# Side-chain swaps in a minibinder against TusB

A phenylalanine on a hydrophobic loop near the C-terminus marks the binding site on the target, the bacterial sulfurtransferase complex subunit TusB. Beside it lies a helix with both nonpolar and acidic side chains. The binder is a helical miniprotein of 80 residues. All structures and binding effects described here are predicted by computation, and none has been measured.

Target sequence: MLHTVNKSPFIFKNFESCARVAKAEDPIMLYEDGVYAAMKGTAVEALMKEMIAKHPVFAIRADVKARGIVEKILEGVKLCDYDCFVDLVTQHKIYAWASGFLVGLPNMLWFAVRPVFPPP

Starting binder sequence: SLKKLIKKLAKKKTPKSTKALKKILKNLMEEYFREARIYREIRQKPDFSEEDRKRAEEIMKKLSEIGNHMHLLIEILNKR

In the starting model, binder helices 2 and 3 meet that phenylalanine, target F111, and lie across the target helix spanning Y82 to T90. Each round makes one or two swaps in the parent sequence, meaning the best binder so far, and is judged against it.

## Round 1: I74Y+N78L

Binder I74, on helix 3, rests against target V89, N107 and F111, while N78, in the loop after that helix, touches target T90. With both swaps, predicted affinity is much lower, and the binder has no reliable placement. Tyrosine may be too bulky for the space isoleucine fills, but the two effects cannot be separated.

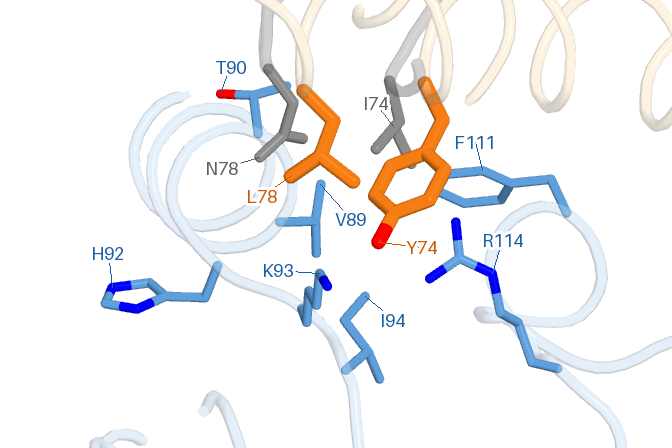
I74Y+N78L near target V89, T90 and F111, with old side chains in gray, new ones in orange and target residues in blue. Only one of the repeated predictions is pictured each time, with dashes for its possible hydrogen bonds; the discussion ignores those that don't recur across predictions.

## Round 2: M70Q

M70, on binder helix 3, lies against target F111. Glutamine here is predicted to destabilize the complex severely, and the model settles on no clear arrangement. The two side chains are similar in length, so the likely cost is a polar amide where a nonpolar thioether covered the aromatic ring.

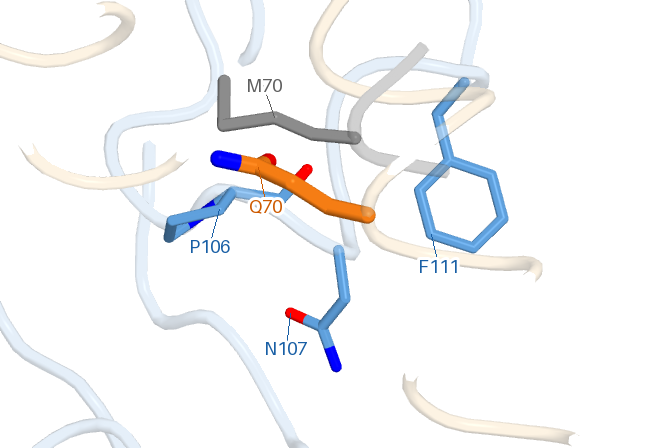
M70Q beside target P106, N107 and F111.

## Round 3: R43V

Binder R43, near the end of helix 2, reaches P119 in the target's tail. Predicted affinity is lower with valine, whose contacts cannot be assigned with confidence. A short, branched side chain probably lacks arginine's reach, and it also suits a helix less well.

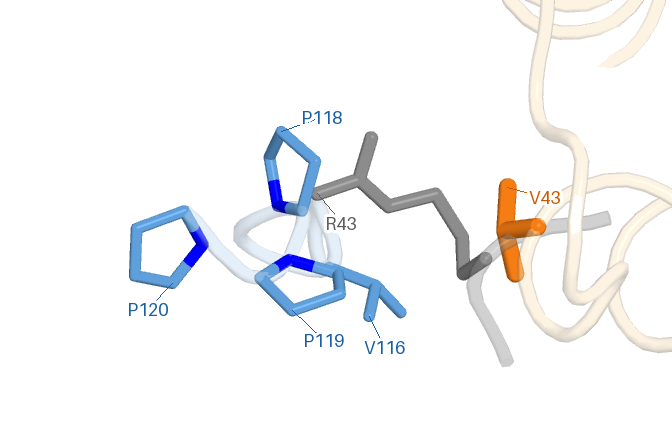
R43V with target V116, P118, P119 and P120.

## Round 4: Y32M

The ring of Y32, on binder helix 2, sits against target F111. The swap to methionine is predicted to destabilize the complex. No dependable binding geometry emerges, but the result suggests that a flexible nonpolar chain cannot replace tyrosine's flat ring and hydroxyl.

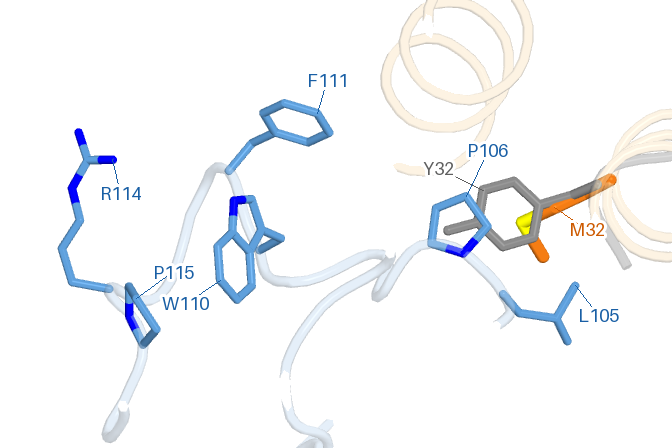
Y32M among target W110, F111, R114 and P115.

## Round 5: R43M

Methionine now replaces binder R43, the neighbor of target P119. Predicted affinity falls sharply, and the binder's position becomes uncertain. Methionine keeps much of arginine's length, so reach alone cannot account for both swaps at this position. Losing the polar end of the side chain may matter, although the contact with proline does not explain why.

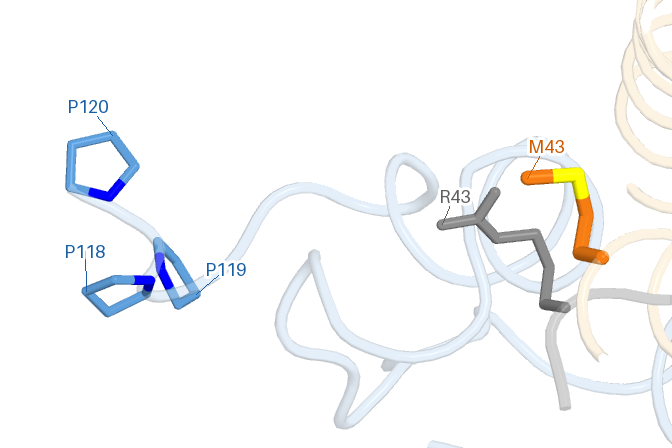
R43M next to target P118, P119 and P120.

## Round 6: K22H+N78L

On binder helix 2, K22 leans on target V86 and forms a salt bridge with target D87, while binder N78 touches target T90. Together the swaps are predicted to destabilize the complex greatly, leaving no trustworthy view of the new contacts. Histidine is shorter than lysine and mostly neutral, so it would probably give up the salt bridge. However, N78L is shared with round 1 and could contribute to both losses.

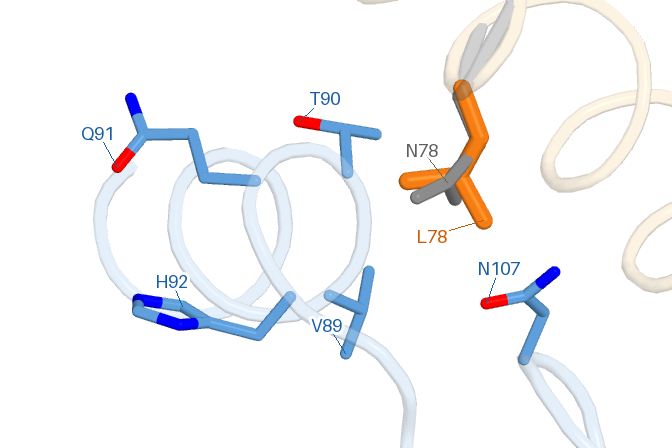
N78L, with the variant overlaid on the parent's pose, near target V89, T90 and H92.

## Round 7: L25Y

Binder L25, on helix 2, makes a nonpolar contact with target V86. Predicted affinity is far lower with tyrosine, and the starting design remains the parent sequence. The variant cannot be placed reliably, but a plausible reason is that the long, rigid ring crowds the closely fitted helices.

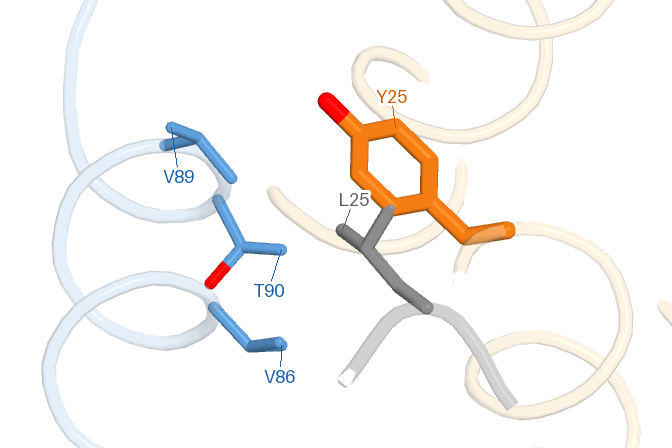
L25Y facing target V86, V89 and T90.

## Round 8: N78Y

This swap changes only binder N78, the loop residue against target T90. Predicted affinity is much higher, and N78Y enters the parent sequence.

Y78 lies against target H92 and K93, and the neighboring binder K79 gains a backbone-to-backbone hydrogen bond with target T90. The longer side chain appears to extend the interface to the loop beyond the target helix, which may secure the binder's C-terminal end.

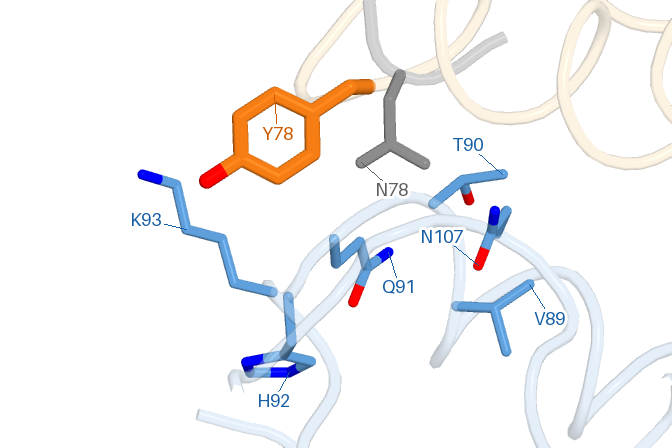
N78Y with target T90, Q91, H92 and K93.

## Round 9: F33Y+R53K

F33, on binder helix 2, nestles among target Y31, Y82, F85 and W110, whereas R53, on helix 3, has no lasting target contact. The pair is predicted to destabilize the complex and is not kept.

Y33 hydrogen-bonds to target D63 and touches target I60, A62 and Y82, while K53 stays unengaged. The binder shifts, losing the K22 salt bridge to target D87, the M29 contact with target V86 and the M70 contact with target F111. The new hydroxyl may draw the ring out of the aromatic pocket toward a polar partner, although a contribution from R53K cannot be excluded.

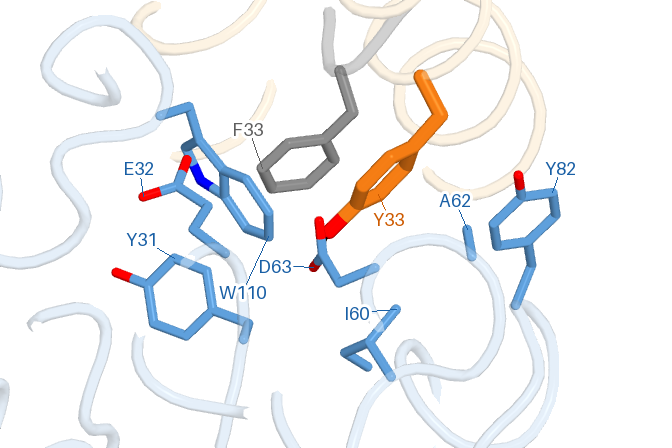
F33Y amid target Y31, I60, A62, D63, Y82 and W110.

## Round 10: F33V

Valine takes the place of binder F33 in the pocket formed by target Y31, Y82, F85 and W110. The result is a much lower predicted affinity.

V33 reaches only target Y82. The binder again shifts and loses the same K22, M29 and M70 interactions, though its L25 now meets target F85. Valine is probably too small to fill the pocket. Taken with round 9, this suggests that a large, wholly nonpolar ring here keeps the rest of the interface aligned.

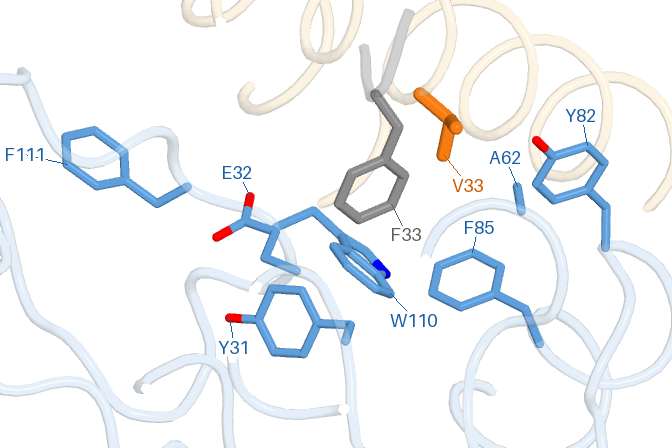
F33V with target Y31, Y82, F85 and W110.

## Round 11: H71N

In the current parent sequence, H71 on helix 3 has no consistent partner on the target. Predicted affinity is essentially unchanged with asparagine, and histidine stays. N71 only grazes target L109, W110, F111 and A112, so this position seems to contribute little with either side chain.

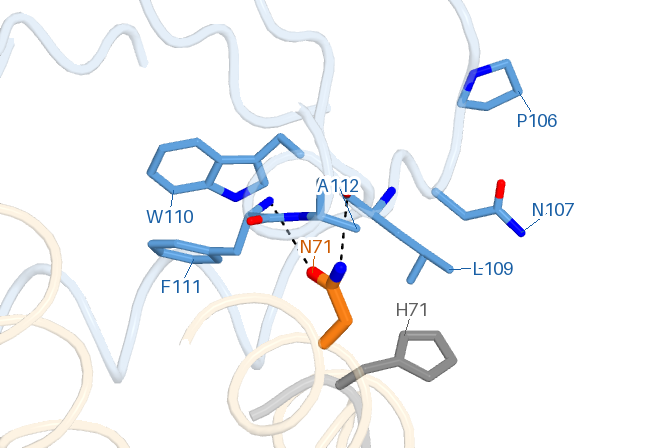
H71N near target L109, W110, F111 and A112.

## Round 12: L77Q

L77, at the end of binder helix 3, covers target T90. The swap is predicted to destabilize the complex strongly, and the binding geometry is left unresolved. Threonine offers both a methyl group and a hydroxyl, and the loss suggests that nonpolar contact matters more here than a possible hydrogen bond.

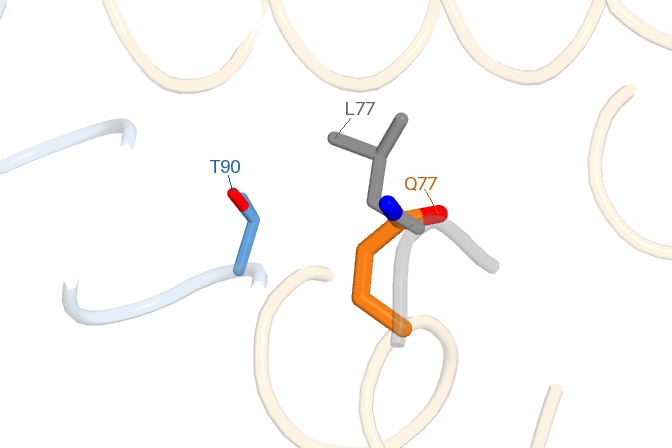
L77Q beside target T90.

## Round 13: L77V

The same binder leucine against target T90 now becomes valine. Predicted affinity drops steeply, with no credible placement for the binder. Nonpolar character alone thus seems insufficient. Leucine probably combines the necessary reach with a hydrophobic tip, whereas glutamine and valine each offer only one of these.

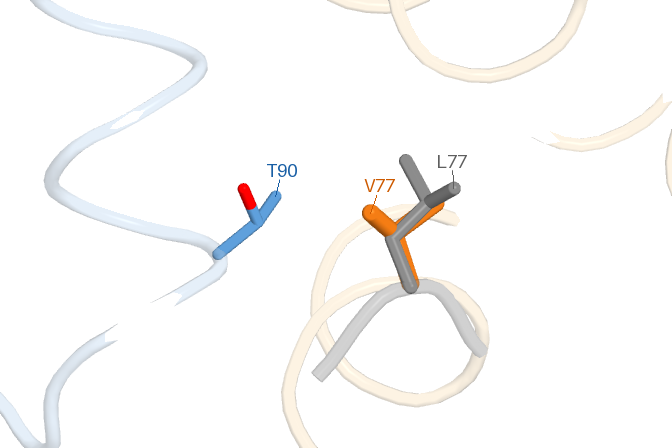
L77V, with the variant superimposed on the parent's pose, next to target T90.

## Round 14: A36K+R40D

These positions are a turn apart on binder helix 2, where A36 makes no persistent target contact and R40 forms a salt bridge with target E32. The double swap is predicted to stabilize the complex, and both changes join the parent sequence.

K36 takes over the salt bridge to target E32, while D40 puts a like charge near that glutamate. Position 36 may be a better place from which to reach the acid, enough to outweigh the repulsion, and D40 could help orient the lysine. Neither swap is tested alone, so the gain belongs to the pair.

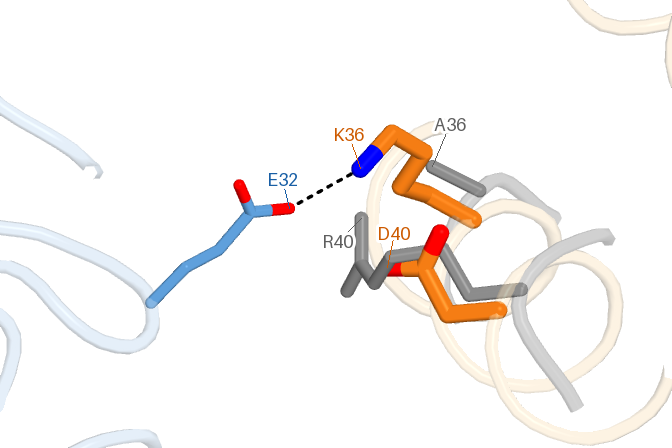
A36K+R40D around target E32.

## Round 15: Y78Q

Binder Y78 rests on target H92 and K93. Glutamine leaves predicted affinity about where it was, so the parent sequence keeps tyrosine.

Q78 hydrogen-bonds to the backbone of target V89 and H92 and touches target T90, while binder K79 loses its backbone bond to that threonine. The new polar contacts apparently offset what is lost. Both tyrosine and glutamine extend farther than the original asparagine, which may be what lets them engage the target loop.

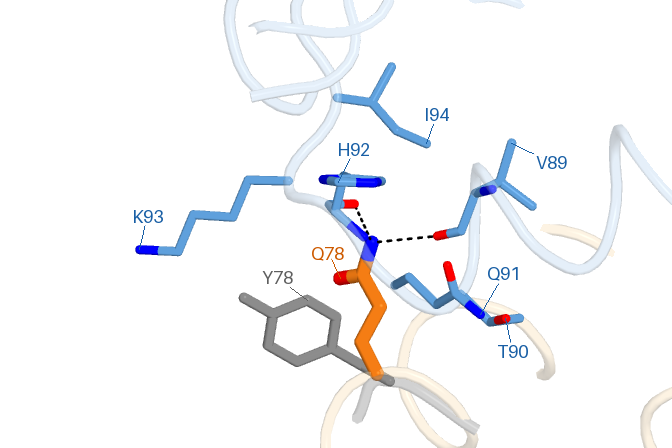
Y78Q alongside target V89, T90, H92 and K93.

## Round 16: R43Y

In the present parent sequence, R43 donates a hydrogen bond to the backbone of target V116. Tyrosine is predicted to have little effect on the stability of the complex and is not adopted. Y43 holds no regular contact with the target, so the contacts do not explain why it is tolerated when valine and methionine were not. Those swaps were made in a different parent sequence, which may matter.

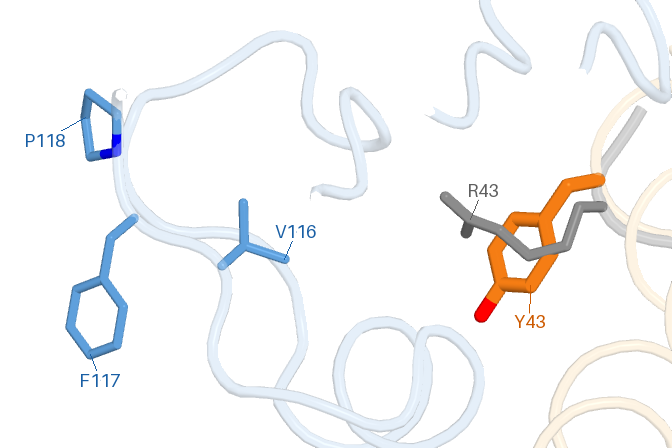
R43Y near target V116, F117 and P118.

## Round 17: E30Y+Y39L

On binder helix 2, E30 touches target Y82, and Y39 lies against target P115 and F117. Predicted affinity is far lower for this pair.

Y30 retains the contact with target Y82, and binder F33 gains one with target E32, but L39 no longer engages the tail. Aromatic rings pair well with proline and phenylalanine, so the missing ring at position 39 is a plausible cause. A penalty from E30Y remains possible.

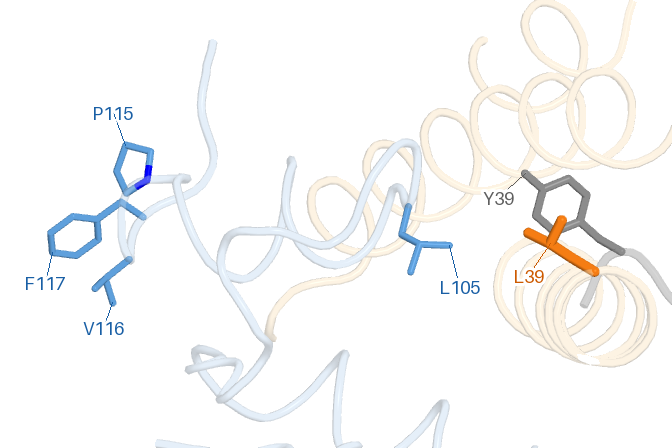
Y39L with target L105, P115, V116 and F117.

## Round 18: R53Y

R53, on binder helix 3, only brushes target P118 and P119. With tyrosine, predicted affinity is higher, and the swap is carried forward.

Y53 lies along target V116, F117, P118 and P119. Nearby, binder Y39 gains contact with target V113, and binder R43 and F48 both settle against target V116. A flat ring probably suits this nonpolar, proline-rich stretch better than a charged side chain does, and it may help seat the tail against the binder.

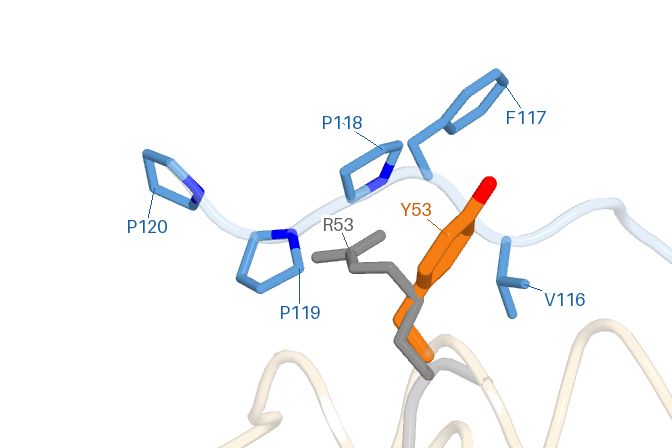
R53Y beside target V116, F117, P118 and P119.

## The final design and what the predictions favor

The best design overall is A36K+R40D+R53Y+N78Y, with a much higher predicted affinity than the start and a confidently modelled interface.

Final binder sequence: SLKKLIKKLAKKKTPKSTKALKKILKNLMEEYFREKRIYDEIRQKPDFSEEDYKRAEEIMKKLSEIGNHMHLLIEILYKR

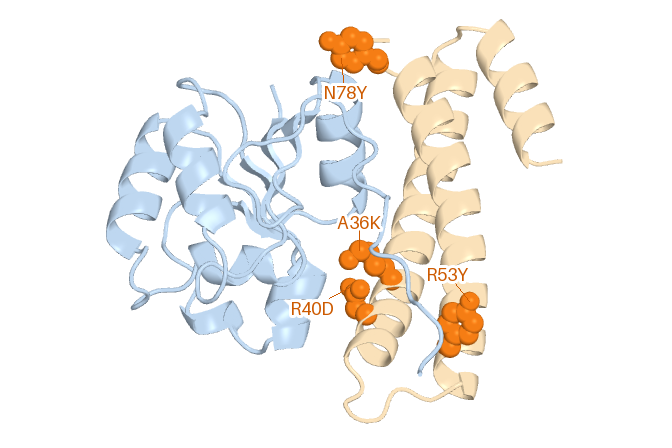
The whole final complex, with the target in pale blue, the binder in pale orange and the side chains that differ from the start as orange spheres.

At the center of the site, the predictions favor closely fitted hydrophobic side chains. Binder F33 fills the aromatic pocket of target Y31, Y82, F85 and W110, and binder Y32 and M70 flank target F111. Binder L25, M29, I74 and L77 cover the target helix at V86, V89 and T90. Around this core, the favored design pairs binder K22, K26 and K36 with target D87, D83 and E32, respectively, though no single swap isolates any of these salt bridges and K36 is tested only with D40.

At the edges, the predictions favor tyrosine at binder position 53, and probably at 39, against the target's proline-rich tail. Binder position 78 does best with a side chain that can reach target H92, either tyrosine or glutamine. The changes to avoid in the binder are a small side chain or, probably, an added hydroxyl at 33, loss of the tyrosine at 32, a bulky ring at 25, a polar amide at 70 or 77, a shorter side chain at 77, and valine or methionine at 43.